Student: The target is a response regulator from Clostridium: MNIFVSDTLQNLKNGLEKRGYSTYNNNNYDVIICDLKGDMLIDKYLKNNKRNTDILIIDSAGKTIEEIENILNIRINDCII
The starting antibody Fv is: VH: EVQLLESGPELVRLGASVKVSCKASGYTSPFYFMYWVKQSHGKSLEWIGYIFYHNAQTSYNQKFKGKATLTVDKSSSTAFMHLNSLTSEDSAVYYCARNDVSFDANSPSNYWGQGTSVTVSS VL: DIVMTQAAPSVPVTPGESVSISCRSSKSVLNSRGHNKLYWFLQRPGQSPQLLIYRASNRYSGVPDRFSGSGSGTAFTLRISKVEAEDVGVYYCMQSLGGTLTFGGGTKLDVK

Folding the sequences together gives this model.
Amino acid sequence: MNIFVSDTLQNLKNGLEKRGYSTYNNNNYDVIICDLKGDMLIDKYLKNNKRNTDILIIDSAGKTIEEIENILNIRINDCII
Amino acid sequence: EVQLLESGPELVRLGASVKVSCKASGYTSPFYFMYWVKQSHGKSLEWIGYIFYHNAQTSYNQKFKGKATLTVDKSSSTAFMHLNSLTSEDSAVYYCARNDVSFDANSPSNYWGQGTSVTVSS
Amino acid sequence: DIVMTQAAPSVPVTPGESVSISCRSSKSVLNSRGHNKLYWFLQRPGQSPQLLIYRASNRYSGVPDRFSGSGSGTAFTLRISKVEAEDVGVYYCMQSLGGTLTFGGGTKLDVK
């Protein structure tokens, strides 16, 4: 699992990395985290990604890192065989 | 390719404990589920539980709560199953099995260890 | 708990023939994302189980085209066309709905 975090969200990116999540820059993301209204770049992020299906998009606006991690865990639990 | 190597056969006494290991080799990622499965001689497969390697969160089959404890050691890429208070009914082959987290529904992964024979003697 | 039933404990077959193996669940295994959480495994003699079919109808990587899965809800079928001698073993269905895994009793394929 690899997570894209928008460049404007460096504190969130650092927090997720400290929690052990991969944010490796490889254009092969399962998760895209951005401020959907603030950066308006979601279509570009999707177009640049190797895969355009089964991607979880998280709007960072108004969410704590704990709330974001809860969203991640719900989706990860759907990957149980 | 991921390969799972389990610890060797165990001969243990009634009431003792045993710890089975499952070491991953090849490419490894911290985002995977490790499952443990019991197969008594000539019988079907029974799910024991799983552990999410990333955060060590576990889920157990109710039948095995209090019997089995699942752990991981991140420094060695090894998962463990501890069985306590062994009886003859615990004599079985124990498998570890793994699937990696992928949100791509068309790219599943499934890997199995070779099995560990546990024989409980009086 | 969901009970998985494979009514036939064994099926004899001659190489080159086709066979179907049935599996029934006591409750639907369809999850909220529209996936049948139903899987088929083969255990050859002396070997670990291996995945053949995931989500009822999808072949796992490296599984030959002669293996196919079908069904939905509570009734599922594994079909093996043109059976080969290497297909001998025990076939298990398994459900994983809600993160609780249950195997069927197995169906032994006895290839002559």
How does it sit?

Tutor: Every structure and outcome here is computed rather than measured. Numbering is sequential along each chain; H: and L: mark the heavy and light chains, and target residues have no prefix.

In CDR-H3, H:V101 and H:F103 lie against M1, I76 and C79. Both chains surround the target's last residues, I80 and I81, and L:R33 forms a salt bridge with D78.

Student: How does H:H54→F in CDR-H2 compare with the start? The histidine hydrogen-bonds to the R19 backbone.

Tutor: It probably outperforms it, and becomes the baseline, the design that further mutations build on. Phenylalanine trades that bond for packing against G20 and Y21, while H:F103 loses L56. A nonpolar ring seems to suit this target loop.

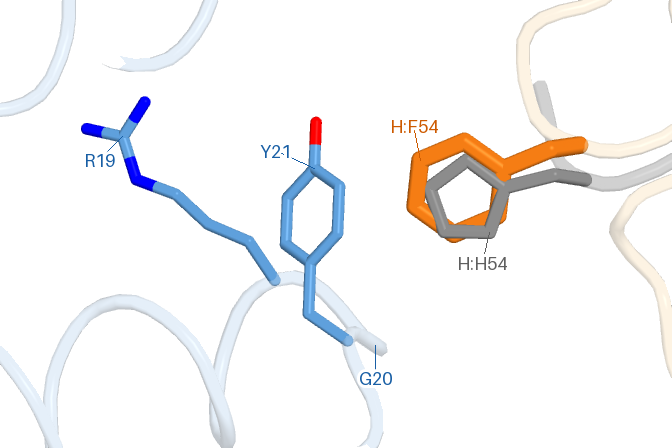
H:H54→F near R19, G20 and Y21, with the old side chain gray, the new one orange and target residues blue. These views use one predicted model apiece and draw its polar contacts as dashes; the description keeps to bonds found in a majority of the models.

Student: In CDR-H3, H:N99 bonds to the C79 backbone, and H:D104 rests against R51 near D54. Would H:N99→A with H:D104→S make a stronger or weaker candidate?

Tutor: Weaker, the predictions suggest. Alanine only grazes I81, and serine R51 and D54. The lost contacts may outweigh any relief of repulsion from D54.

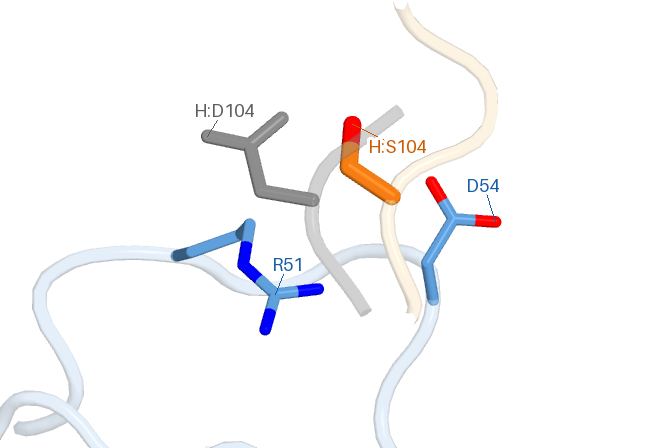
H:D104→S beside R51 and D54.

Student: H:F33 in CDR-H1 touches I76, C79 and I80; H:F103 nestles among M1, D30, V31, R75, I76 and C79. In CDR-L3, L:S96 bonds to the I81 backbone and L:G99 brushes I80. After H:F33→Y, H:F103→R, L:S96→T and L:G99→L, is binding more or less avid?

Tutor: Far less, by prediction, with no reliable placement on the target. Putting a charge in H:F103's largely nonpolar site is one plausible cause.

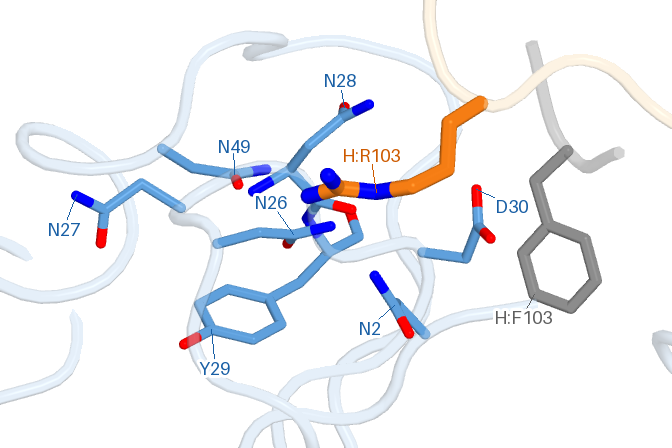
H:F103→R overlaid on the earlier pose, with N2, N28, D30 and nearby residues.

Student: Any penalty from H:F103→Y with L:S96→A, at that same site and that same bond to I81?

Tutor: Yes, a large predicted penalty, and the binding geometry is uncertain. The added hydroxyl may fit poorly, or the removed one may be missed.

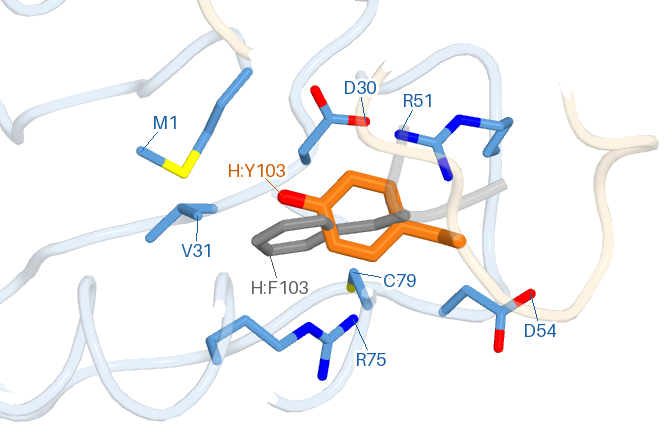
H:F103→Y with M1, D30, V31, R75 and C79.

Student: H:F52 in CDR-H2 touches I76, while H:P108 in CDR-H3 has no steady contact. Should H:F52→Y with H:P108→L enhance or reduce affinity?

Tutor: The pair is expected to enhance it, and is carried forward. Tyrosine keeps I76 and leucine reaches I81. H:V101 gains packing and a backbone hydrogen bond with M1, and the H:F103 backbone bonds to D30. Replacing proline may let the loop settle, though neither mutation is tested alone.

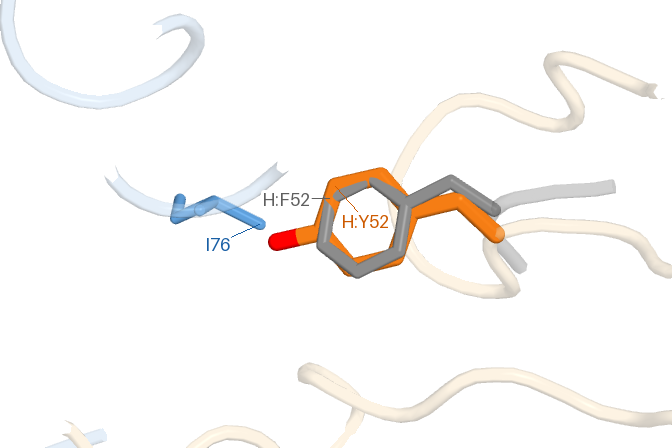
H:F52→Y beside I76.

Student: Do H:S29→D and H:M34→V in CDR-H1, with H:S102→R and H:S107→Y in CDR-H3, strengthen or weaken binding? H:S102 grazes D30 and C79; the others lack steady contacts.

Tutor: They are predicted to strengthen it, and all join the baseline. H:D29 bonds to the M1 backbone. H:R102 hydrogen-bonds to N28 and forms a salt bridge with D30, despite the positive R51 nearby. These polar links may explain the gain, since H:V34 and H:Y107 make no lasting contact.

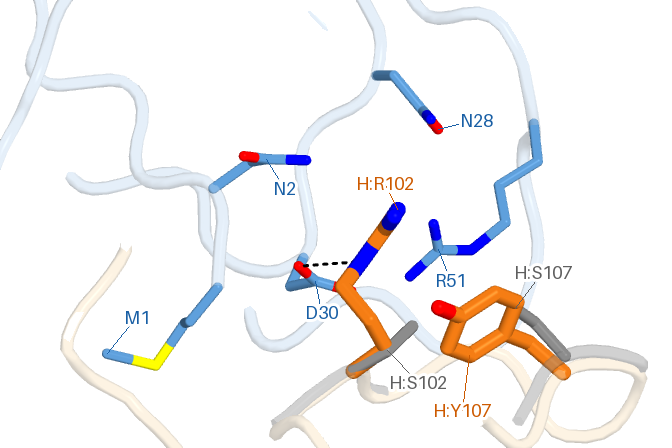
H:S102→R and H:S107→Y, with N28, D30 and R51.

Student: How does a variant with H:D29→S, H:N99→S, H:R102→N and H:D104→S compare? H:D29 now holds M1, H:N99 touches I81, H:R102 holds N28 and D30, and H:D104 meets R51.

Tutor: It probably underperforms the baseline. Those contacts fade or vanish, and H:V101 lets go of M1. The shorter, neutral side chains likely cannot bridge the same gaps.

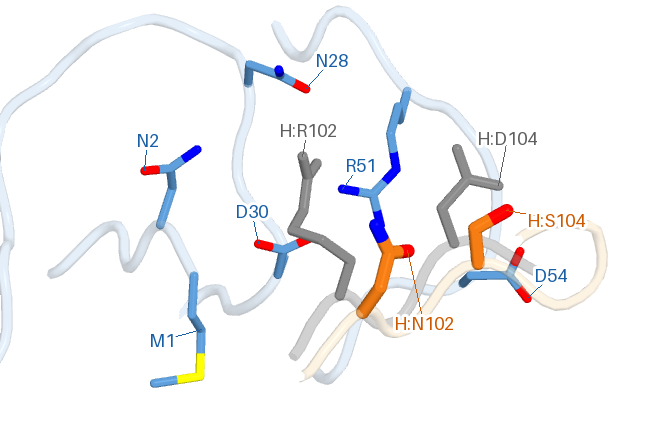
H:R102→N and H:D104→S near N28, D30, R51 and D54.

Student: Would H:D29→I with H:F103→K be stronger or weaker? They replace the aspartate bonded to M1 and the ring lying against V31, L56 and I76.

Tutor: Much weaker, as modelled, with no dependable bound arrangement. Isoleucine's side chain cannot hydrogen-bond, and burying lysine's charge is probably costly.

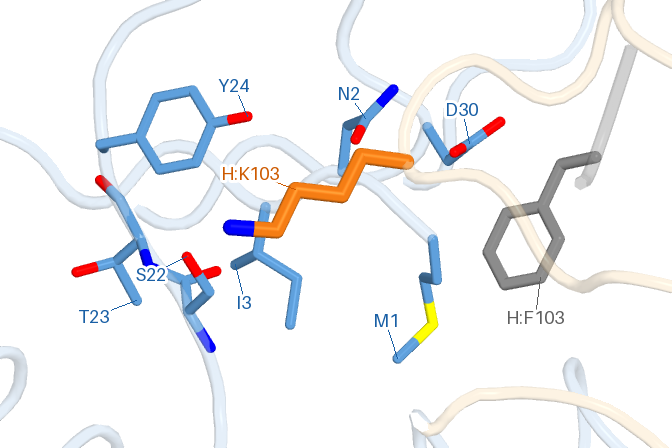
H:F103→K overlaid on the earlier pose, with M1, I3, Y24 and D30.

Student: H:Y52 leans on I76. After H:Y52→W, is binding more or less avid?

Tutor: Apparently neither; predicted binding looks unchanged, so tyrosine stays. Tryptophan also meets I76, and L:K37 gains a bond to the D78 backbone, but H:D29 loses its bond and H:V101 its packing with M1 and I76. These changes may cancel.

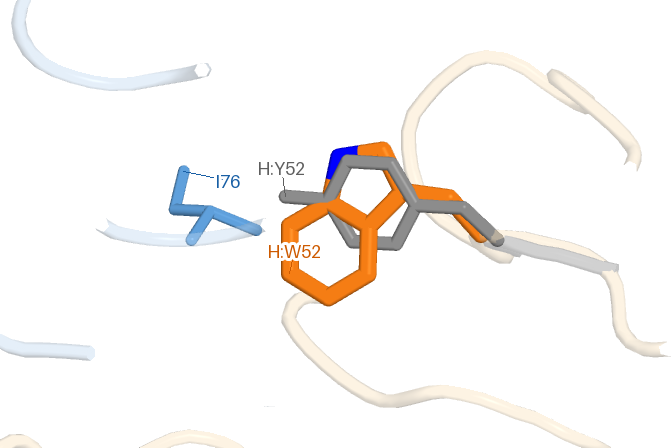
H:Y52→W beside I76.

Student: L:R33 in CDR-L1 pairs with D78 and lies against the like-charged R75. Any penalty from L:R33→W?

Tutor: Yes, a large one is predicted, and no trustworthy complex emerges. As this mutation stands alone, the arginine appears important, probably for a salt bridge that tryptophan cannot make.

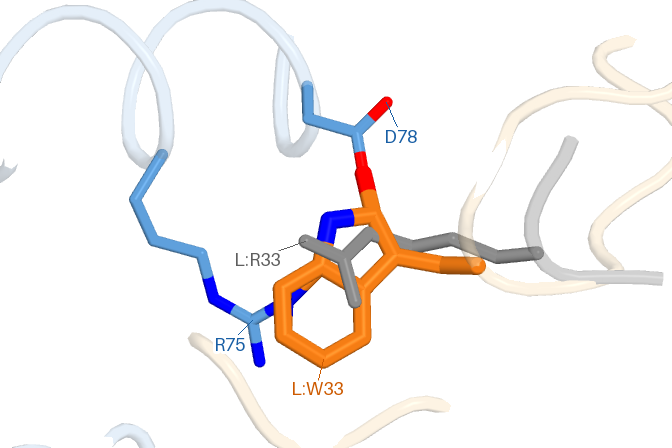
L:R33→W near R75 and D78.

Student: Should H:N99→A, H:R102→N, H:D104→S and H:A105→P enhance or reduce affinity? The first three positions contact I81, N28, D30 and R51, and the H:A105 backbone bonds to D54.

Tutor: They are expected to reduce it sharply. The first three keep only glancing contacts. Proline touches D54 without the bond, plausibly because it lacks a backbone NH, though its share of the loss is unclear.

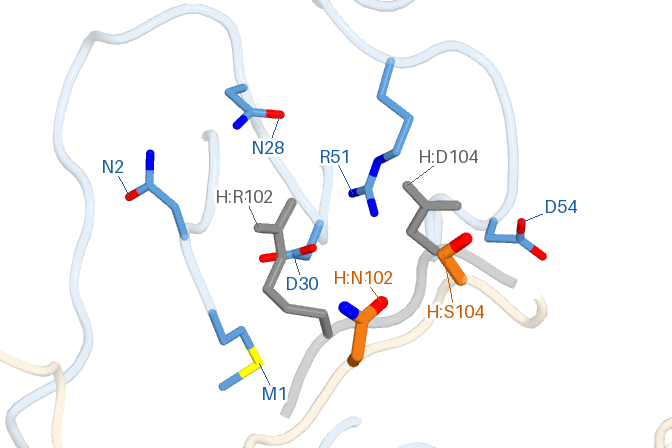
H:R102→N and H:D104→S with N28, D30, R51 and D54.

Student: Do H:D29→E and H:R102→M strengthen or weaken binding, given the existing bonds to M1, N28 and D30?

Tutor: They are predicted to weaken it greatly, leaving the docking unresolved. Methionine cannot form the salt bridge and glutamate may be too long, but there are no contacts to confirm either idea.

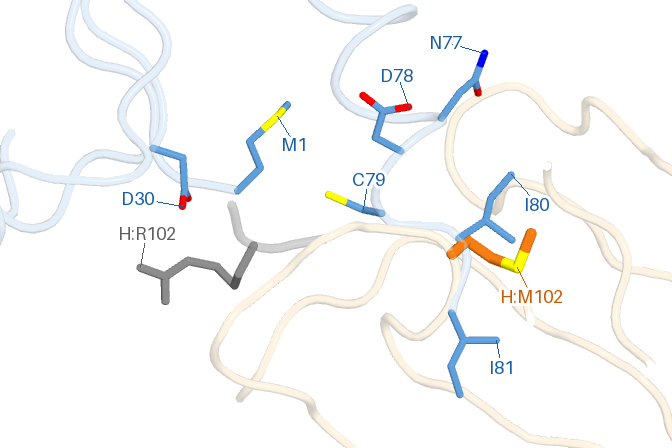
H:R102→M overlaid on the earlier pose, with M1, D30 and N77 through I81.

Student: H:F54 covers G20 and Y21, and L:Y39 in CDR-L1 both touches I81 and bonds to its backbone. How does H:F54→T with L:Y39→I compare?

Tutor: It probably falls far below the baseline. Threonine loses steady contact, isoleucine meets I81 without the bond, and H:R102 loses N28. Both rings may supply reach that smaller side chains lack.

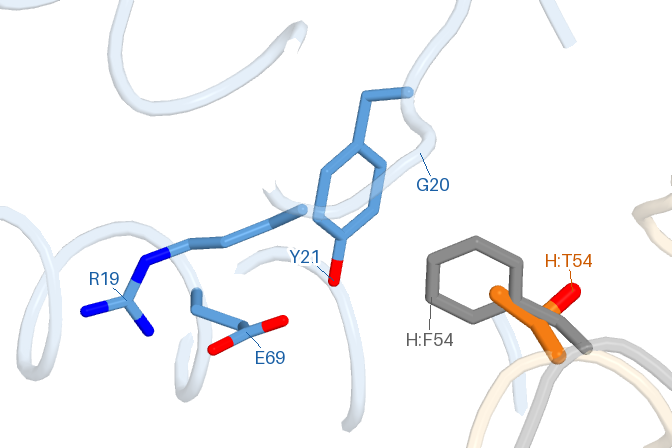
H:F54→T with R19, G20, Y21 and E69.

Student: Would H:Y35→R, H:D104→S, L:S96→N and L:L101→H make a stronger or weaker candidate? H:D104 meets R51. The others, in CDR-H1 and CDR-L3, enclose I81, with H:Y35 and L:S96 bonding to its backbone.

Tutor: Far weaker, the predictions say, and the binder shifts. Arginine still touches I81, but both bonds go, L:H101 makes no steady contact and H:S104 only skims D54. New bonds from H:Q57 to N73 and L:K37 to D78 apparently cannot offset the disturbed enclosure.

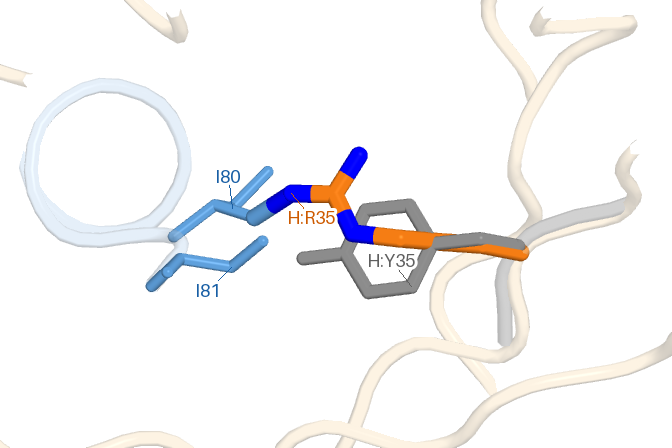
H:Y35→R near I80 and I81, with the old binder overlaid on the new pose.

Student: After H:F54→I and H:R102→W, is binding more or less avid? The old residues hold G20 and Y21, and N28 and D30, respectively.

Tutor: Much less, as computed. Isoleucine keeps only G20, tryptophan merely brushes C79, and hydrogen bonds to M1 disappear. Nonpolar bulk alone seems a poor substitute for matching shape and charge.

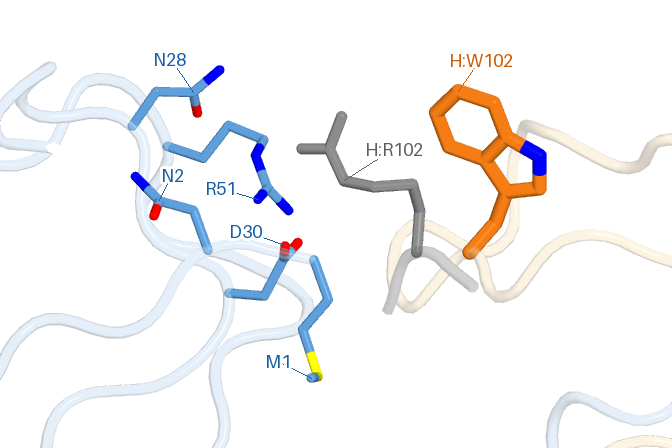
H:R102→W with M1, N28, D30 and R51.

Student: Any penalty from H:F54→H, H:R102→I, H:D104→S and L:H35→Y? The heavy-chain residues contact G20, Y21, N28, D30 and R51; L:H35 in CDR-L1 has no steady partner.

Tutor: Yes, a predicted penalty. Histidine regains the R19 bond but misses Y21, and the other new residues touch only lightly. Losing Y21 and the D30 salt bridge probably contributes.

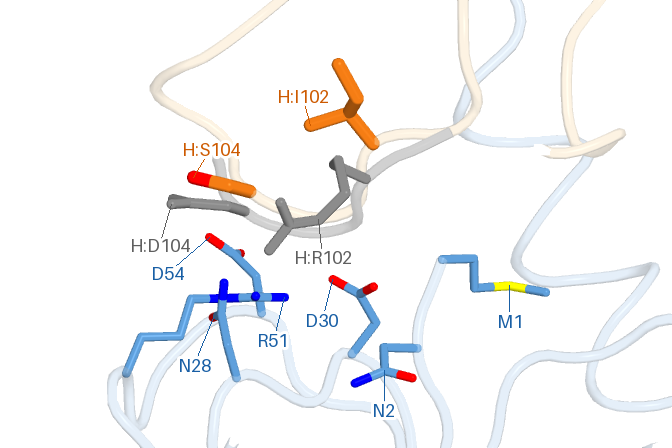
H:R102→I and H:D104→S near N28, D30, R51 and D54.

Student: Which design comes out best overall?

Tutor: The one carrying H:S29→D, H:M34→V, H:F52→Y, H:H54→F, H:S102→R, H:S107→Y and H:P108→L. It is predicted to bind far better than the start, with a confidently modelled interface.
Its sequence is: VH: EVQLLESGPELVRLGASVKVSCKASGYTDPFYFVYWVKQSHGKSLEWIGYIYYFNAQTSYNQKFKGKATLTVDKSSSTAFMHLNSLTSEDSAVYYCARNDVRFDANYLSNYWGQGTSVTVSS VL: DIVMTQAAPSVPVTPGESVSISCRSSKSVLNSRGHNKLYWFLQRPGQSPQLLIYRASNRYSGVPDRFSGSGSGTAFTLRISKVEAEDVGVYYCMQSLGGTLTFGGGTKLDVK

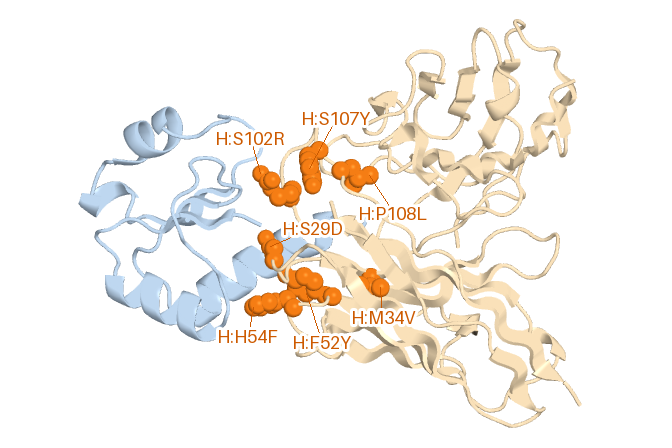
The final complex, with the target pale blue, the binder pale orange and side chains that differ from the start as orange spheres.

Student: What does this target want from a binder?

Tutor: The predictions favor nonpolar packing bordered by polar links. The clearest evidence, from single mutations, supports H:F54 against G20 and Y21, and L:R33 opposite D78. Against I76, tryptophan does about as well as H:Y52.

Combined mutations suggest keeping H:F103 in the site around M1, V31, I76 and C79, a positive H:R102 at D30, and H:D29 and H:V101 bonded to M1. They also favor enclosing I81 with the hydroxyl-bearing H:Y35, L:Y39 and L:S96 and the nonpolar L:L101.

The predictions disfavor variants that put a charge or hydroxyl at H:F103, remove either salt bridge, or strip the bonds to I81. Nor is a nearby like charge reason enough to mutate: every variant containing H:D104→S fares worse, although that mutation is never tested alone.